Designing a nanobody against a Microbacterium DUF1697 protein

The target was a DUF1697 domain-containing protein from an unclassified Microbacterium: MRQVVFLRNVNQGQRGHPSTADILSAFADAGYPDAATYRSNGTVVVDAEIDDEGVADVVAALAVRSGEERSALRLPMAELSVIVRRFGDEPARRELTVHAAGAVAADDPRLRSDAERWGCRVLGAGDGWVVSAHDRDEGVSATPALEQFTGMPATSRGLRTIVGLVNRFGD

The starting nanobody, numbered straight along its chain rather than by an antibody scheme, was: EVQLVESGGGLVQAGGSLRLSCVASGINIKFRVLAWYRQPPGNERDWVATILFEWTVYADSVKGRFTVSRDNAKNTLYLQMNSLEPEDTATYYCWDYDRSIWGQGTLVTVSS

A model of the two together, with the target as the first chain:
Amino acid sequence: MRQVVFLRNVNQGQRGHPSTADILSAFADAGYPDAATYRSNGTVVVDAEIDDEGVADVVAALAVRSGEERSALRLPMAELSVIVRRFGDEPARRELTVHAAGAVAADDPRLRSDAERWGCRVLGAGDGWVVSAHDRDEGVSATPALEQFTGMPATSRGLRTIVGLVNRFGD
Amino acid sequence: EVQLVESGGGLVQAGGSLRLSCVASGINIKFRVLAWYRQPPGNERDWVATILFEWTVYADSVKGRFTVSRDNAKNTLYLQMNSLEPEDTATYYCWDYDRSIWGQGTLVTVSS
């Protein structure tokens, strides 16, 4: 079962950010030597079952190798495929936010209000994820709304990135 | 064996301050998602604050008054509570997300 790990706040190879080599070596150190990066934003495909403890092991290994502390979140590739089927027809100005809480209700009024403060409208939600539409192409993200609403870390990727990821690595 | 032990609770007057501690054993807190929750008398547990590395987030009701922090050398999580109000009265718990493990709690009572 393929899993996808999303490192928070990573632009691979930039100053103060882990390199691609550091990331791949950290996954190997943690027991995932077949991991592959997709683009340069900390999106990593793992051809193995990785759970929350496995992610914590990767995060620790990355801190040792790169000196950079970065958190990470994960979703199954199968769940990303479901998300692409539901929302991938119109990927422009849409974003997937992955978070460490469980299921959230897309119609929760507080979540919708928090998202609107950041220029985002919630389109759907599932276990560990929200898809949102954005008013603008840049400078807008649902990550802060989900972090505030859930009290847990979150990270976001443009839906075009997720469509491409699923097309390349999806079963 | 993983354990989280809270301490530092007590009786304090409104406007006062307290610092809670949560000492962890069996896990290294440096790399973990850790949180404070509180349970007011007769109510459910409410989230208070979360910390991971330098990232922190706070419930709206405590923002600007409470600060979560940690000391990695002592494997200890802290909650500094300032400008306390009677509605802050609760049993406070620390929580480790990755193991879903709770401490036993420490009681804070804020009097008028």

Every structure and every change in binding described here came from computation, not from experiment.

1. The first step was Y97->I, in the binder's CDR3. The tyrosine lay against target D52, A100 and M152, with hydrogen bonds to D52 and to the backbone of A100. The calculation strongly disfavored the replacement, and the starting design remained the current lead. The variant could not be placed reliably on the target. Isoleucine kept the hydrophobic character but gave up both the ring and the hydroxyl, so either loss might have been responsible.

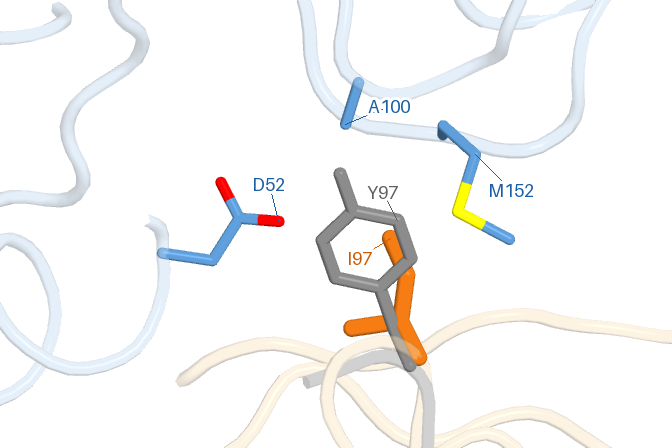
Y97->I overlaid on the earlier design's pose, with the old side chain in gray, the new one in orange and target D52, A100 and M152 in blue. Here and below, any dashes link polar atoms that lie close in one sampled model; some don't hold up in repeat predictions, and the text doesn't count them.

2. Next came Y97->F, which removed only the hydroxyl from the ring that touched target D52, A100 and M152. The calculation was essentially indifferent, and the current lead kept its tyrosine. Phenylalanine met the same three residues without either hydrogen bond. Set beside isoleucine, this suggested that the broad, flat ring mattered and the hydroxyl added little.

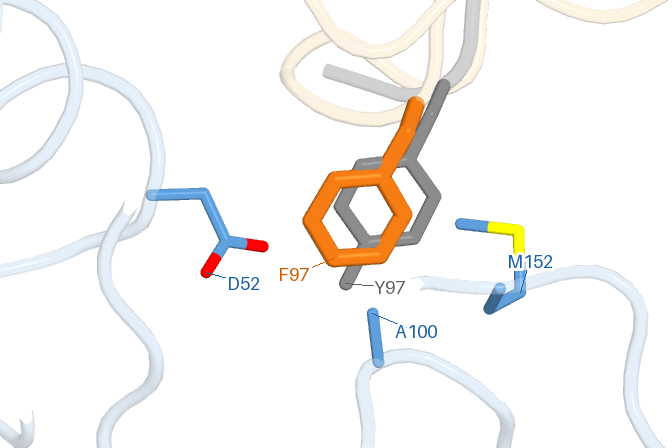
Y97->F, shown with target D52, A100 and M152.

3. In CDR2, F53->K replaced a ring that rested on target V59 and E69. This was heavily disfavored by the calculation, and F53 stayed. No dependable binding mode emerged. A lysine might have paired with E69, but its thin, charged side chain was probably a poor substitute for a ring covering the nonpolar V59.

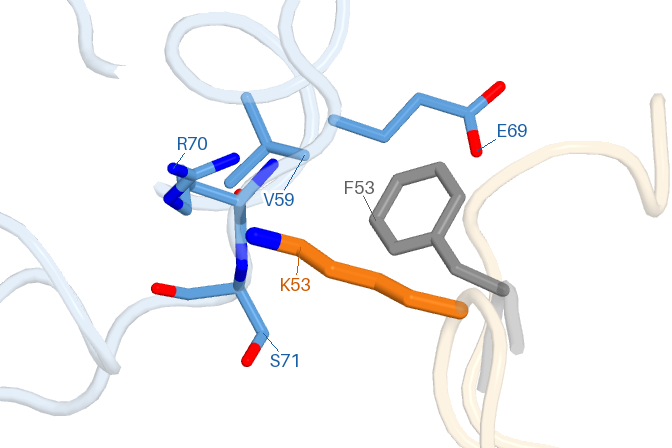
F53->K overlaid on the earlier design's pose, near target V59, E69, R70 and S71.

4. Farther along CDR2, V57->R changed a valine that sat against target Q148 and G151. The calculation came down firmly against it, so the current lead was unchanged. The model found no convincing arrangement of the two proteins. Because glycine has no side chain, a partner can come close to the backbone there, and a long, charged arginine may not have fitted so near.

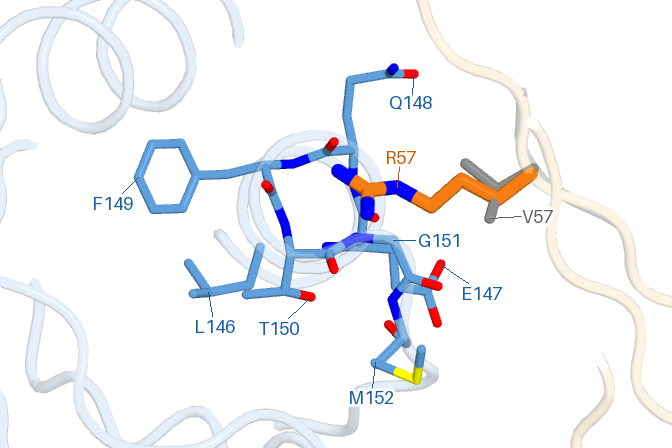
V57->R overlaid on the earlier design's pose, beside the target stretch from L146 to M152.

5. Step five was V33->P, in CDR1, where the valine touched target M152 and P153. Proline was sharply disfavored and was not kept. The position of the nanobody became uncertain. Although nonpolar, proline restricts the backbone and lacks an amide hydrogen, so it may have distorted the end of the loop that presented this contact.

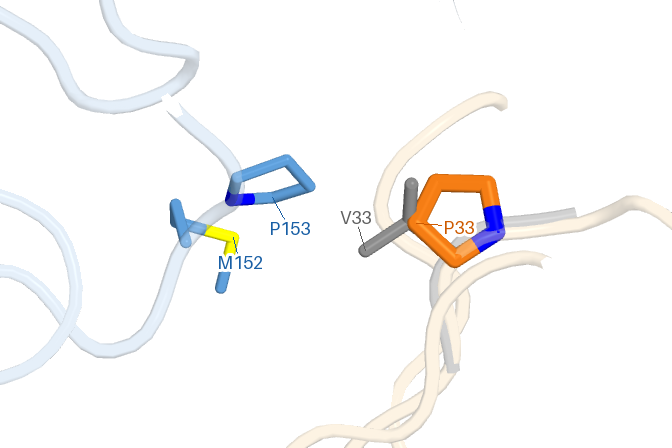
V33->P overlaid on the earlier design's pose, with target M152 and P153.

6. Next door, R32->S replaced an arginine that formed a salt bridge with E53, on a target helix. The calculation disfavored this by a wide margin, and the arginine stayed. No trustworthy complex was predicted. A short, neutral serine offered neither the reach nor the charge to pair with the glutamate, which was a plausible cause.

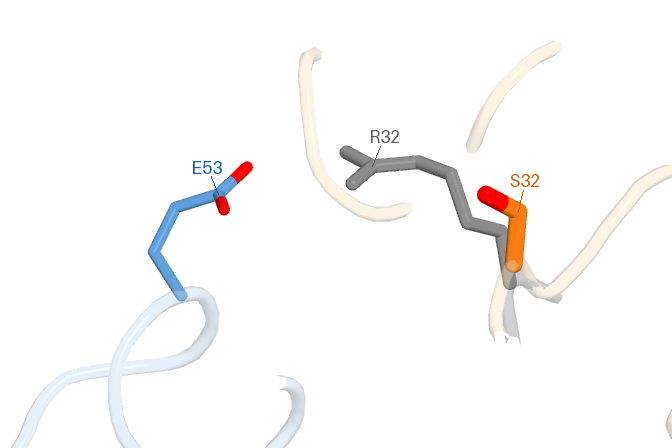
R32->S overlaid on the earlier design's pose, with target E53.

7. Back in CDR3, W95->D exchanged a tryptophan that leaned on target M152. The replacement was strongly disfavored by the calculation and was dropped. Here too the model could not settle on a placement. Methionine packs well against aromatic rings, whereas aspartate would likely have left a gap and put a charge beside a nonpolar surface.

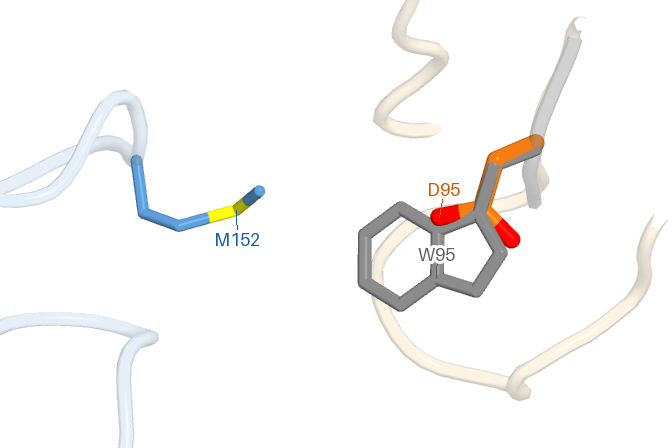
W95->D overlaid on the earlier design's pose, with target M152.

8. With F53->W, the binder's ring against target V59 and E69 became a larger one. The calculation weighed heavily against tryptophan, and the current lead retained phenylalanine. The variant had no well-defined position on the target. Together with the lysine result, this implied that aromatic character alone was not enough, and that the site called for something close to phenylalanine in size and shape.

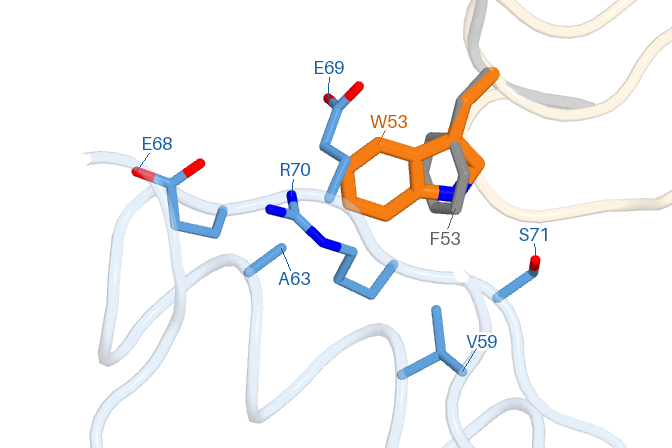
F53->W overlaid on the earlier design's pose, near target V59, A63 and E68 to S71.

9. The next replacement, R32->F, put a ring in place of the arginine paired with target E53. It was strongly disfavored, leaving the current lead as it was. Again no reliable complex emerged. Since neither a small polar residue nor a large nonpolar one could stand in, the positive charge was probably what this position supplied.

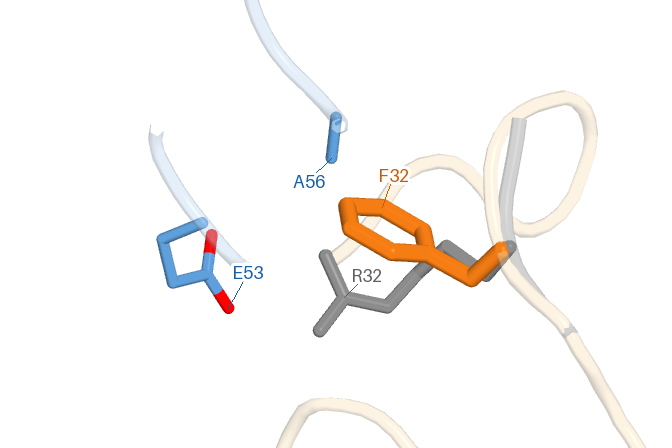
R32->F overlaid on the earlier design's pose, with target E53 and A56.

10. In V57->Q, the binder's valine against target Q148 and G151 gave way to a neutral amide. The calculation disfavored this severely, and V57 was retained. The predicted placement was too uncertain to read contacts from. Charge alone could not explain both results at this position. Glutamine and arginine are both longer and more polar than valine, which pointed to a preference for a compact, nonpolar side chain.

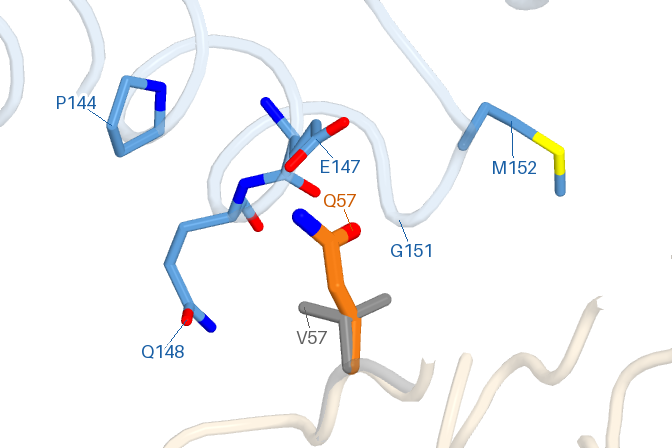
V57->Q overlaid on the earlier design's pose, near target P144, E147, Q148, G151 and M152.

11. In CDR1, F31->R replaced a phenylalanine that touched target A60. This step was favored by the calculation, and the variant became the current lead. The arginine itself made no lasting contact, but the nanobody shifted on the target. Binder R32 switched its salt bridge from E53 to E69, while binder K30 lost its own with E69. In CDR2, L52 traded target S71 for E147, and W55 gained a contact with target P144. The benefit seemed to come from this rearrangement, perhaps helped by extra positive charge near an acidic surface, though the contacts did not establish a cause.

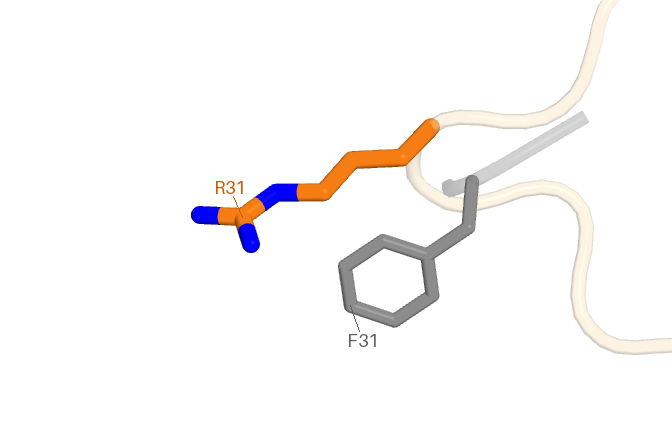
F31->R with the old binder overlaid on the new pose, where no target residue lies close enough to be drawn.

12. Working from that design, K30->R changed a CDR1 lysine that by then had no regular partner on the target. The calculation favored arginine, so the current lead now carried both R30 and R31. The new side chain formed a salt bridge with target E68. Elsewhere, binder R99 picked up a contact with target A56 and a salt bridge with D57, while binder D98 lost its hydrogen bond and packing with target S71. As the charge was unchanged, arginine's longer reach and broader hydrogen-bonding group probably made the pairing with E68 easier.

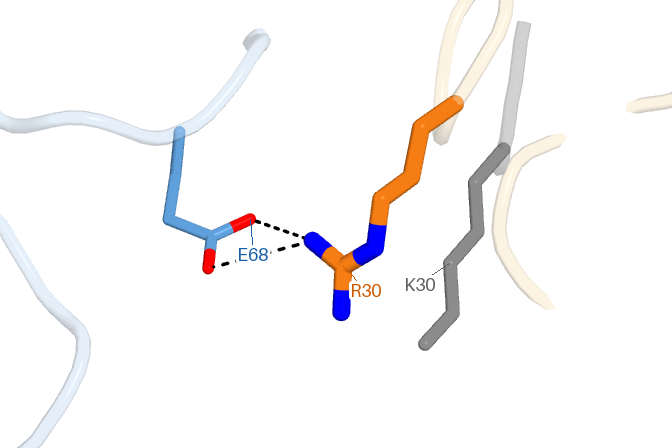
K30->R, shown with target E68.

13. Then came Y97->R. In the current lead, this CDR3 tyrosine lay against target A100, M152 and P153 and hydrogen-bonded to the backbone of A72. Arginine was strongly disfavored by the calculation and was not carried forward. The model gave no credible placement for it. These neighbors were nonpolar, and a flexible, charged chain presumably suited them less well than a ring, in keeping with the earlier preference for an aromatic residue.

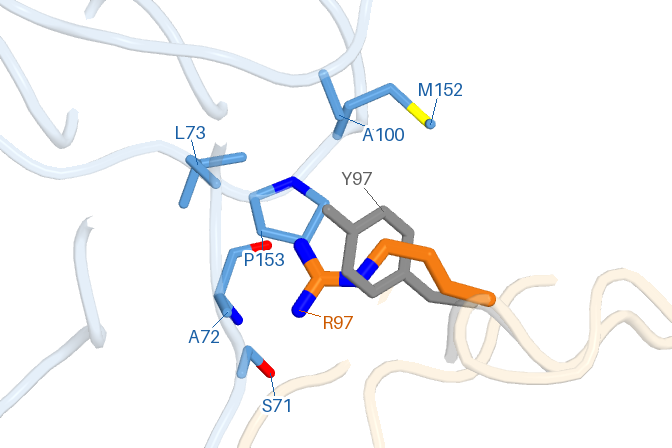
Y97->R overlaid on the earlier design's pose, near target S71, A72, L73, A100, M152 and P153.

14. With V33->I, one carbon was added to the CDR1 valine, which now touched only target P153. The calculation favored the replacement, and it joined R30 and R31 in the current lead. Isoleucine still rested on P153, and binder D98 regained its hydrogen bond to target S71. Unlike proline, isoleucine preserved valine's branched shape and an ordinary backbone. Its extra bulk may have filled the space a little better, although it reached no new target residue.

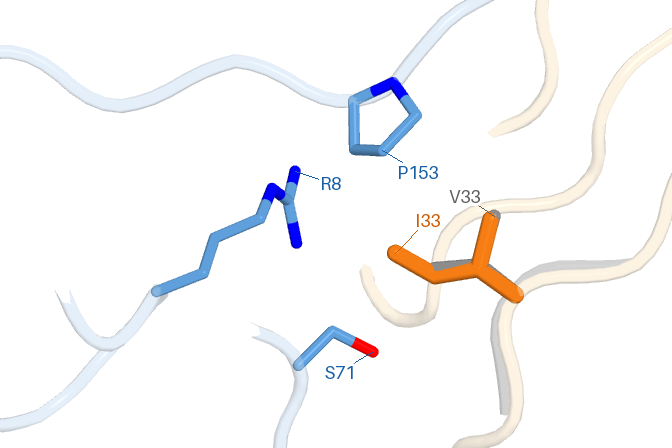
V33->I, shown with target R8, S71 and P153.

15. Y97->R was then tried in the design carrying I33, where the tyrosine touched target S71, A100, M152 and P153 and hydrogen-bonded to the backbone of A72. The calculation strongly disfavored it, and the current lead stood. This time the contacts could be read, in a shifted pose. The arginine formed a salt bridge with target D52, lay against A100 and hydrogen-bonded to its backbone, but no longer met M152 or P153. Binder R30 moved from target E68 to E69, R31 left E68 for A60, and F53 gained a contact with E69. The new polar contacts apparently did not make up for losing the ring against the nonpolar patch.

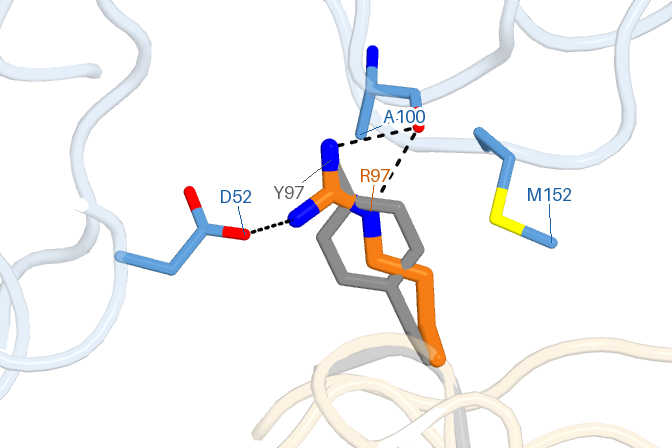
Y97->R with the old binder overlaid on the new pose, alongside target D52, A100 and M152.

The best design overall was the one from step 14, combining K30->R, F31->R and V33->I. The calculation favored it greatly over the start and was confident in its interface. Its sequence was: EVQLVESGGGLVQAGGSLRLSCVASGINIRRRILAWYRQPPGNERDWVATILFEWTVYADSVKGRFTVSRDNAKNTLYLQMNSLEPEDTATYYCWDYDRSIWGQGTLVTVSS

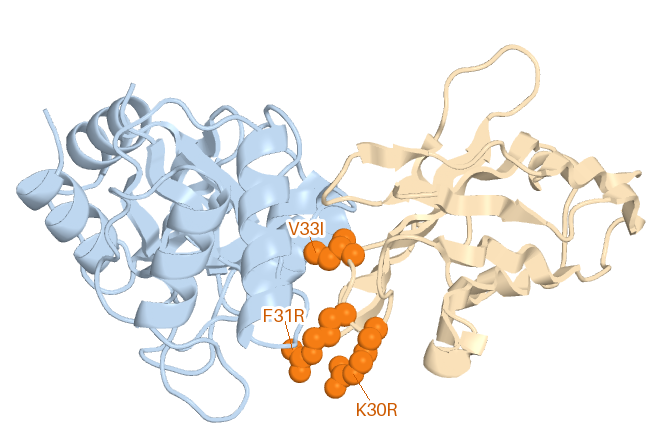
The whole final complex, with the target in pale blue, the binder in pale orange and the side chains that differ from the start as orange spheres.

So what did this target want from a binder? First, the predictions favored nonpolar cover for the patch around target M152 and P153. That meant an aromatic ring at binder position 97, where tyrosine and phenylalanine performed alike in the starting design, tryptophan rather than aspartate at 95, and a branched side chain at 33, with isoleucine ahead of valine.

Second, they favored positive charge in CDR1, facing the target's acidic loop. In the final model, binder R30 and R31 both paired with target E68, and R32 paired with E69. In CDR3, R99 added a salt bridge to target D57, although that position was never varied.

Third, they favored keeping the compact V57 against target E147 and Q148, and keeping F53, though both were tested only before the pose shifted and F53 had no steady contact in the final model. Other modelled contacts went untested, including binder W47 and T50 with target G151, W55 with W118, P144 and E147, E54 with R8, and D60 with R110.

The predictions argued against proline at binder position 33, loss of the charge at 32, long polar side chains at 57, lysine or tryptophan at 53, and giving up the rings at 95 and 97, even in exchange for a new salt bridge at 97.